# Designing a nanobody against UPF0342 protein AXF21_01340

The target is UPF0342 protein AXF21_01340: MNVYDTAHNLANAIKESQEYKDYAALKEKIDANPELSGMMKDFESKQLDLQTRQMVGEEVTEDAQKTVQELYAIVMKDPSAAAYLQAQMRFSIMMNDVYKILGDAMGIGNPQ

The starting nanobody, numbered sequentially rather than by an antibody scheme: DVQLVESGGGLVQPGGSLRLSCAASGFTQRSAAEGWFRQAPGKEREFIGAILLASGLPFYAVSVKGRFTISRDNSKNTLYLQMNSLRPEDTAVYYCAAGRNTRPDGFIFWYWGQGTLVTVSS

Every structure and outcome here is a computed prediction that has not been checked by experiment.

## Step 1: A54L

Ala54, in the binder's CDR2 loop, rests against target Leu50 and Gln54, and its backbone hydrogen-bonds to target Gln54 and Gln65. A54L replaces its methyl group with a larger, branched side chain.

The predicted verdict: strongly destabilizing for binding. The variant has no reliable bound arrangement, which suggests that the interface, as it stands, cannot accommodate the extra bulk. The starting design stays.

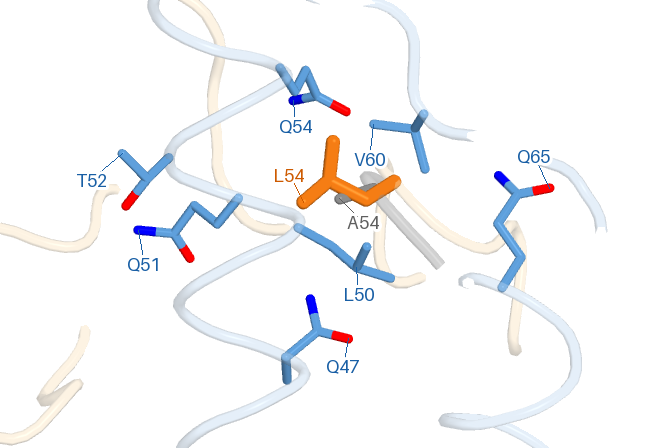
A54L laid onto the starting pose near target Leu50, Gln54 and Gln65, with the old side chain gray, the new one orange and target residues blue. Dashes in these pictures mark polar contacts in a single prediction; the text counts only contacts that most of the models share.

## Step 2: A32N

In CDR1, binder Ala32 touches target Gln51. A32N, which introduces a polar amide, is predicted to have essentially no effect on binding.

Asn32 still touches Gln51. Binder Asn101 gains a backbone hydrogen bond to that glutamine while binder Ala54 loses its bond to target Gln54, so the effects may cancel. Ala32 is retained.

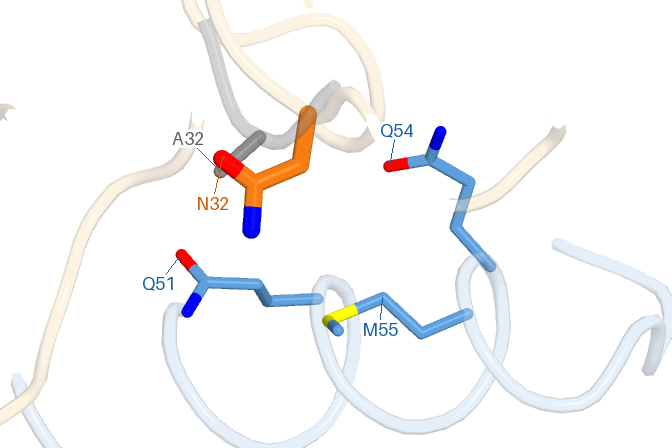
A32N beside target Gln51, Gln54 and Met55.

## Step 3: A54L and P104F

This step pairs A54L, next to target Leu50 and Gln54, with P104F in CDR3, where the proline has no consistent target contact. The double variant is one to drop: it is predicted to bind far worse.

No dependable complex emerges. A54L alone does similar damage, so the effect of Phe104 cannot be read.

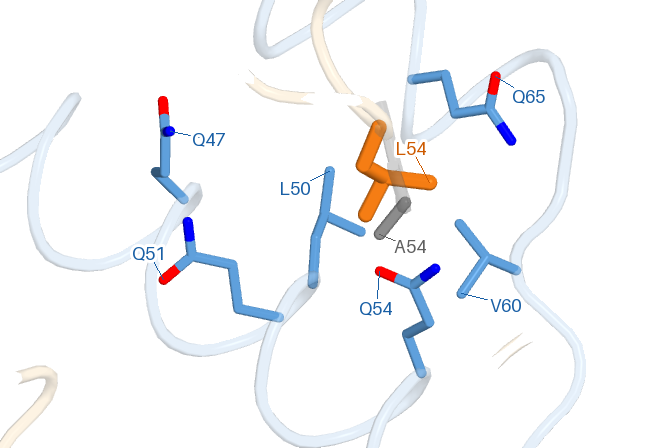
A54L among target Leu50, Gln51, Gln54 and Val60.

## Step 4: A54I

A54I puts isoleucine where binder Ala54 meets target Leu50 and Gln54. The computed verdict: strongly destabilizing for binding.

The nanobody's placement is again uncertain. Isoleucine branches closer to the backbone than leucine, yet both fare badly, so size is probably the difficulty in this setting.

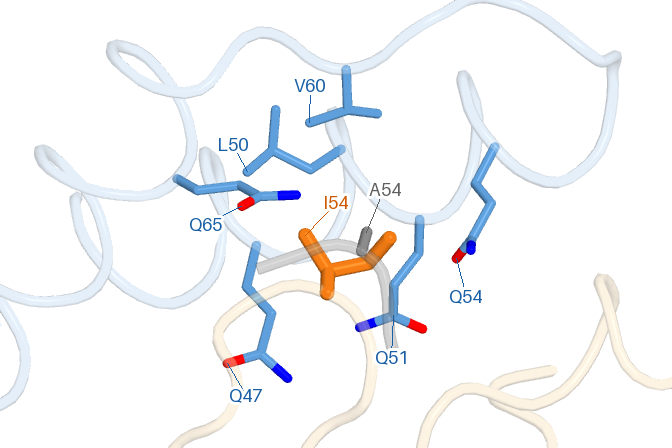
A54I near target Leu50, Gln54, Val60 and Gln65.

## Step 5: L57W

Binder Leu57, in CDR2, nestles against target Phe43, Gln69 and Tyr72. L57W is predicted to weaken binding greatly.

There is no trustworthy complex to inspect. Aromatic neighbors can make tryptophan look attractive, but its rigid double ring plausibly needs more room than this site offers.

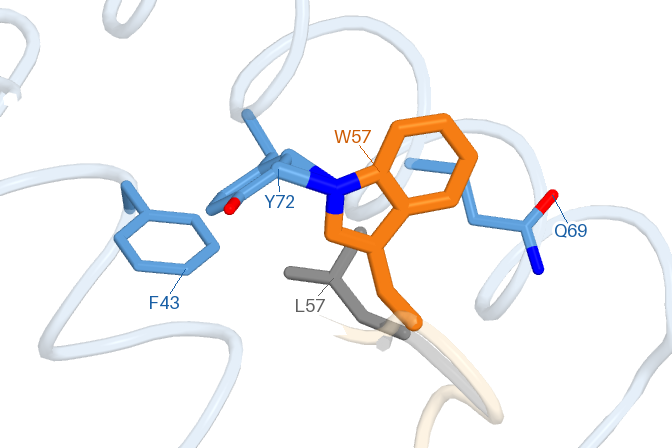
L57W with target Phe43, Gln69 and Tyr72.

## Step 6: L57I

L57I keeps the size of the leucine facing target Phe43, Gln69 and Tyr72 but moves its branch point. The variant brings no real gain or loss in predicted binding.

Ile57 holds on to both aromatic rings and lets go of Gln69. A medium-sized hydrophobic group against those rings seems to be what counts. Leu57 stays.

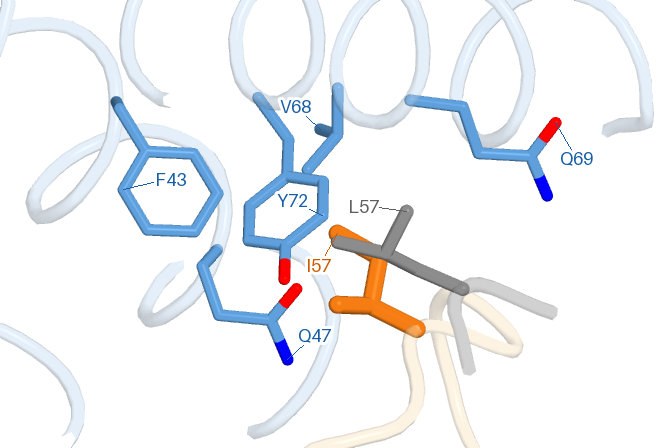
L57I beside target Phe43, Val68, Gln69 and Tyr72.

## Step 7: R30Q and L57W

R30Q removes the charge of a CDR1 arginine that only grazes target Gln54 and Met55, while L57W enlarges the side chain against target Phe43, Gln69 and Tyr72. The predicted verdict on the pair: strongly destabilizing for binding.

The variant finds no clear seat on the target. Tryptophan alone could account for this, leaving the role of R30Q unknown.

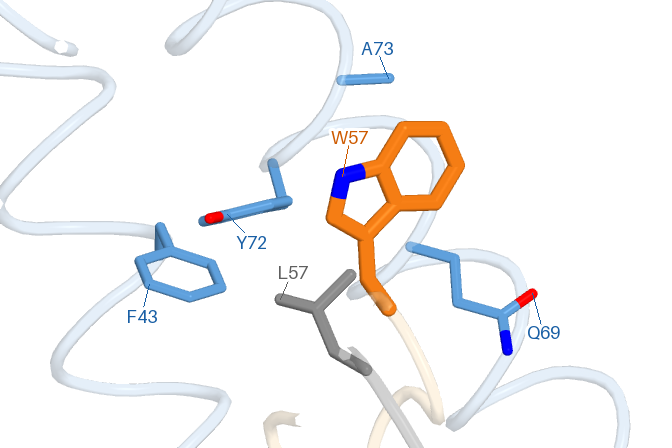
L57W near target Phe43, Gln69, Tyr72 and Ala73.

## Step 8: L52N

Binder Leu52, in CDR2, lies against target Gln47. L52N, a swap to a polar residue of similar shape, is expected to leave binding about the same.

Asn52 keeps that contact, and binder Phe59 now reaches target Gln86. Position 52 apparently need not be hydrophobic. The starting sequence is still the best design so far.

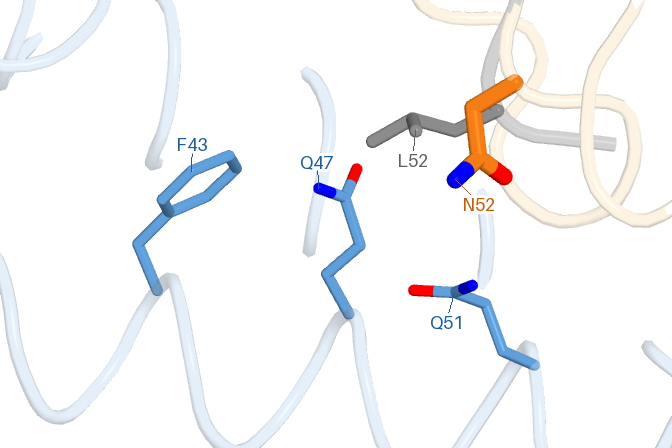
L52N with target Phe43, Gln47 and Gln51.

## Step 9: L52D and F59L

L52D places a carboxylate where leucine touches target Gln47. F59L, also in CDR2, replaces a ring that contacts target Tyr72, Leu85 and Met89. This variant is a keeper, predicted to bind the target better.

Asp52 stays against Gln47 and hydrogen-bonds to it and to target Gln51; glutamine amides are good donors for a carboxylate. Leu59 gives up Tyr72 but keeps the nonpolar Leu85 and Met89. Elsewhere, binder Leu57 reaches target Val68, binder Asp105 gains a backbone hydrogen bond to target Gln88, and binder Ser55 loses its bond to Gln47.

Better polar pairing and an easier hydrophobic fit may both contribute, but this step cannot separate them. Both changes carry forward.

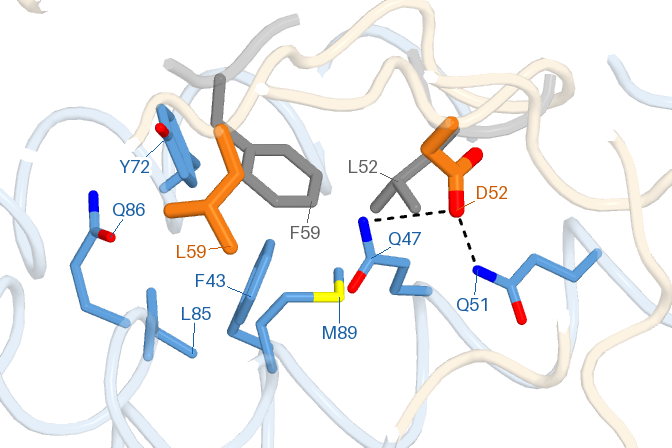
L52D and F59L with target Gln47, Gln51, Tyr72, Leu85 and Met89.

## Step 10: G106F

Binder Gly106, in CDR3, only brushes target Ser92. G106F gives it a large aromatic side chain. The predicted verdict: stabilizing for binding.

Phe106 lies against Ser92, Met95 and Tyr99 on a target helix, probably covering nonpolar surface that glycine leaves open. Binder Pro104 now touches target Glu44, and binder Phe107 gains a backbone hydrogen bond to Ser92.

Farther away, binder Ser55 takes back the hydrogen bond to target Gln47 from Asp52, and binder Arg30 and Ser31 lose contacts with target Gln54. The gains appear to outweigh the losses, and G106F joins the best design so far.

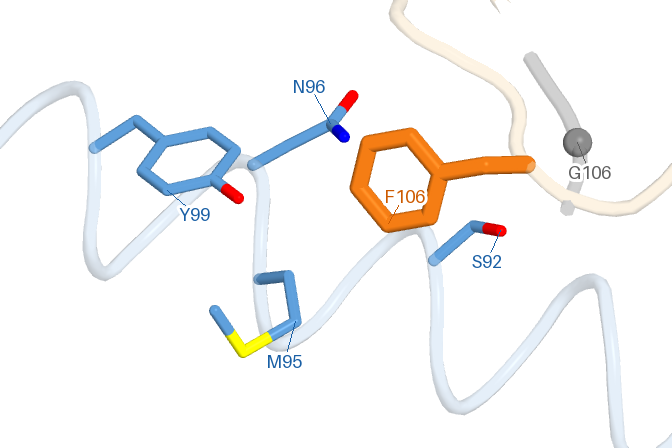
G106F beside target Ser92, Met95, Asn96 and Tyr99.

## Step 11: A54L

A54L is now made in a binder carrying Asp52, Leu59 and Phe106, again replacing the alanine beside target Leu50 and Gln54. Here it is predicted to improve binding, and it is kept.

Leu54 fits against target Leu50, Gln51, Gln54 and Val60 and retains the backbone hydrogen bond to Gln65, though binder Ala32 loses a contact with target Met55.

Compare step 1. The intervening changes may anchor or shift the nanobody so that the same bulk becomes useful packing, although which of them matters is unresolved. A change's effect depends on the sequence around it.

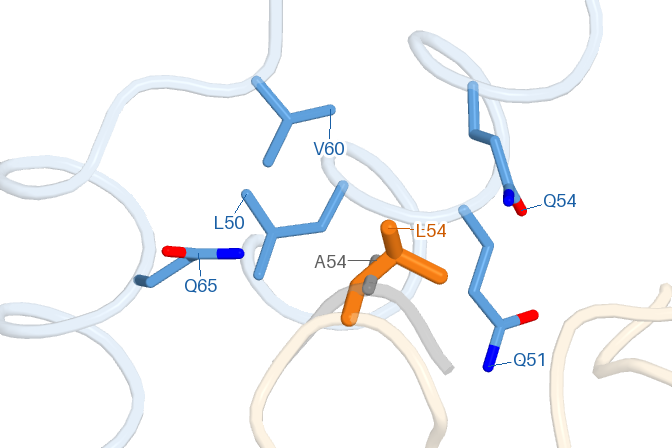
A54L among target Leu50, Gln51, Gln54, Val60 and Gln65.

## Step 12: R103Y and W110L

Both changes fall in CDR3, where binder Arg103 skims target Leu48 and binder Trp110 leans on target Pro111. The R103Y and W110L variant is dropped, with far worse predicted binding.

Its position on the target is unresolved. Aromatic rings stack well on proline, so losing the tryptophan may be costly, but R103Y could also be responsible.

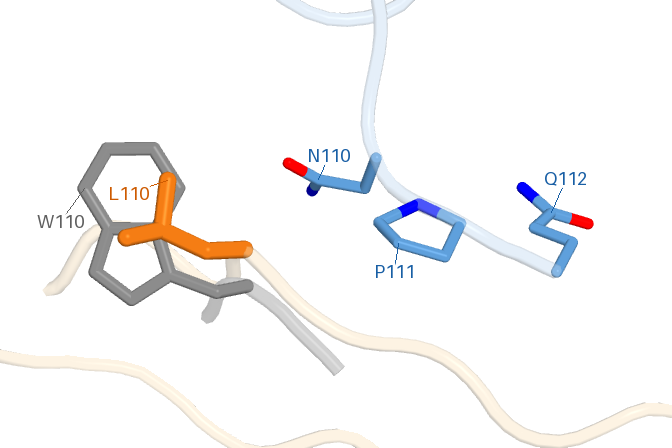
Binder change W110L near target Asn110, Pro111 and Gln112.

## Step 13: F107V

Binder Phe107, in CDR3, presses on target Met89 and makes backbone hydrogen bonds to target Ser92 and Asn96. F107V shortens its side chain. The computed verdict: strongly destabilizing for binding.

No convincing complex forms. Valine could make the same backbone bonds in principle, so the ring may both supply packing and hold the loop where those bonds can form. Phe107 stays.

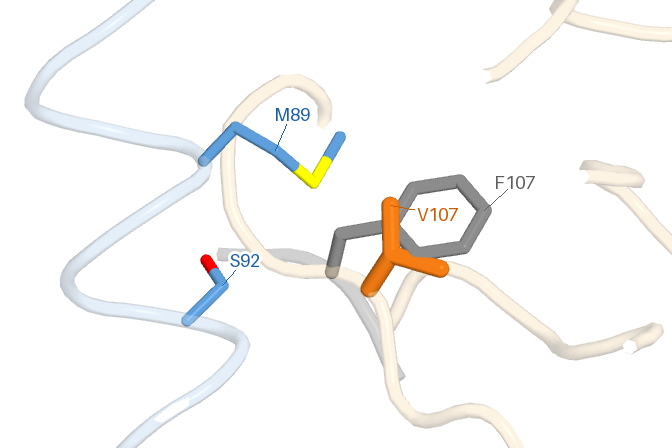
F107V with target Met89 and Ser92.

## Step 14: Q29K and W110D

Binder Gln29, in CDR1, makes only glancing contact with target Met55, while binder Trp110 covers target Pro111. Q29K and W110D put a charge at each site, and together they are predicted to weaken binding severely.

The bound geometry is uncertain, and neither change is kept. As in step 12, suspicion falls on the loss of Trp110, but neither step isolates it.

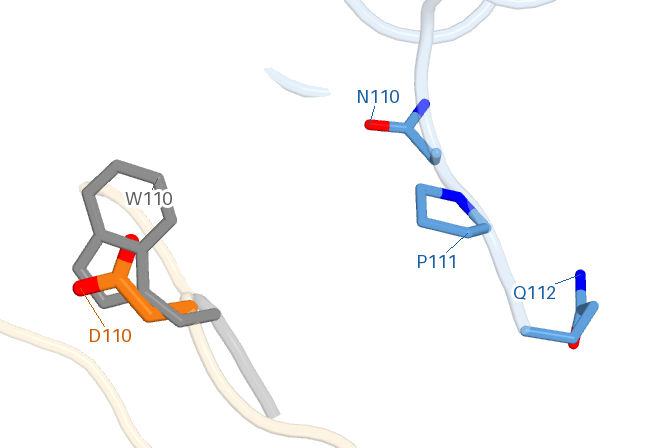
Binder change W110D beside target Asn110, Pro111 and Gln112.

## Step 15: L59F

Binder Leu59 contacts target Leu85 and Met89, and L59F restores the original phenylalanine. This variant is one to drop: it is expected to bind worse.

Phe59 touches target Tyr72 instead of Leu85 and Met89. Binder Ser31 and Asp52 regain hydrogen bonds to target Gln54 and Gln47 respectively, binder Arg103 meets target Gln88, and binder Glu44 is no longer near the like-charged target Glu19. Against that, binder Ala32 and Asp52 lose their packing with target Gln51 and Gln47.

The lost packing seems to matter more than the polar gains. This step isolates position 59 and supports keeping leucine in the present design.

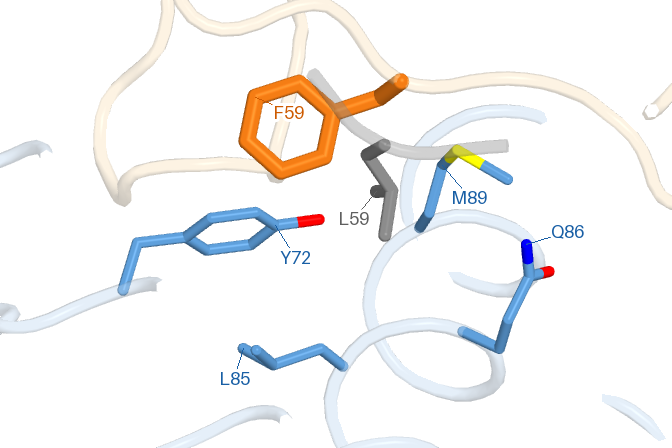
L59F among target Tyr72, Leu85, Gln86 and Met89.

## Step 16: R100Y

Binder Arg100, in CDR3, lies along target Met55. R100Y trades its flexible, charged chain for a rigid ring. The predicted verdict: strongly destabilizing for binding.

The variant cannot be placed reliably. Tyrosine often sits comfortably against methionine, so the contact alone does not explain the result. Arg100 stays.

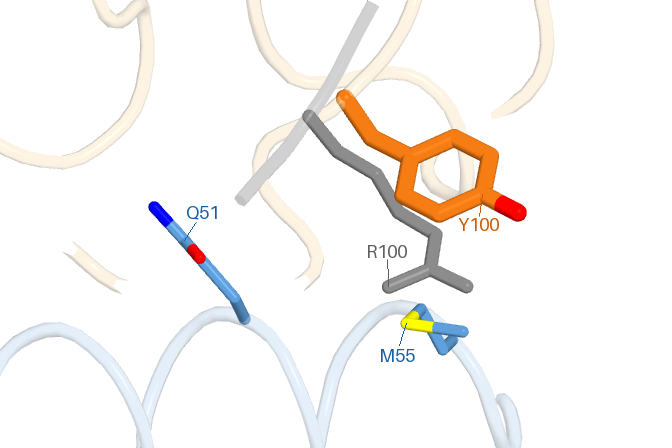
R100Y near target Gln51 and Met55.

## Step 17: P104G

Binder Pro104, in CDR3, now sits against target Glu44 and Leu48. P104G removes its ring and is predicted to weaken binding sharply.

No well-defined complex remains. Proline restricts the backbone whereas glycine frees it, so the change probably costs both packing and loop shape. Pro104 stays.

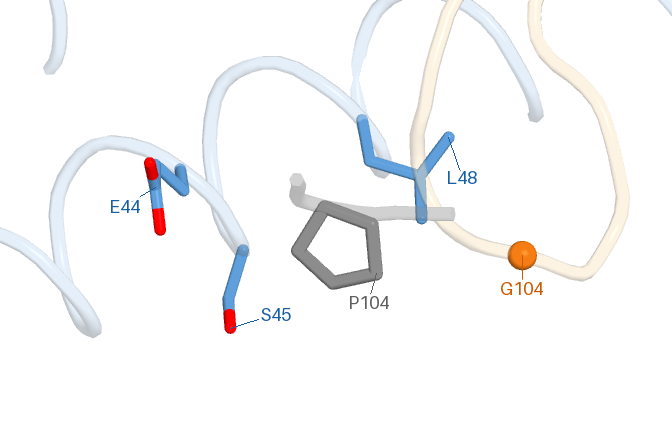
P104G laid onto the earlier design's pose, with target Glu44, Ser45 and Leu48.

## What this target wants from a binder

The best design overall comes from step 11: DVQLVESGGGLVQPGGSLRLSCAASGFTQRSAAEGWFRQAPGKEREFIGAIDLLSGLPLYAVSVKGRFTISRDNSKNTLYLQMNSLRPEDTAVYYCAAGRNTRPDFFIFWYWGQGTLVTVSS

It carries L52D, A54L, F59L and G106F, has a confidently modelled interface, and is predicted to bind far better than the starting nanobody.

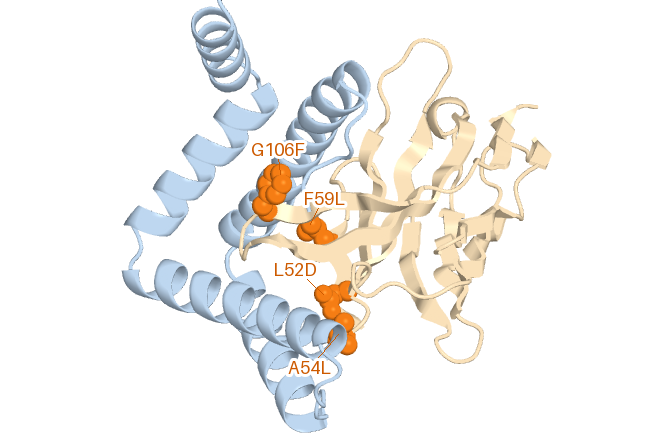
The final complex, with the target pale blue, the binder pale orange and side chains that differ from the start as orange spheres.

The predictions favor a binder that grips this largely helical surface with CDR2 and CDR3. In CDR2, they favor medium-sized aliphatic side chains: leucine or isoleucine at 57 against target Phe43 and Tyr72, leucine at 59 against target Leu85 and Met89, and leucine at 54 against target Leu50 and Val60 once the other changes are present. Binder Asp52, Ser55 and Asn101 supply polar partners for target Gln47 and Gln51, though the benefit of Asp52 alone is untested.

In CDR3, the predictions favor phenylalanine at 106 for target Met95 and Tyr99, phenylalanine at 107 for target Met89, proline at 104, arginine at 100 and, less certainly, tryptophan at 110. Backbone hydrogen bonds tie this loop to target Ser92 and Asn96. The framework adds contacts that no step probes: binder Phe37 and Phe47 cover target Ile93, and binder Arg45 forms a salt bridge with target Asp97.

The predictions argue against tryptophan at 57, a return to phenylalanine at 59, tyrosine at 100, and stripping the rings from 104 or 107. They also disfavor enlarging position 54 in the otherwise unchanged nanobody, a reminder that a rejected change can deserve another try after the interface around it has improved.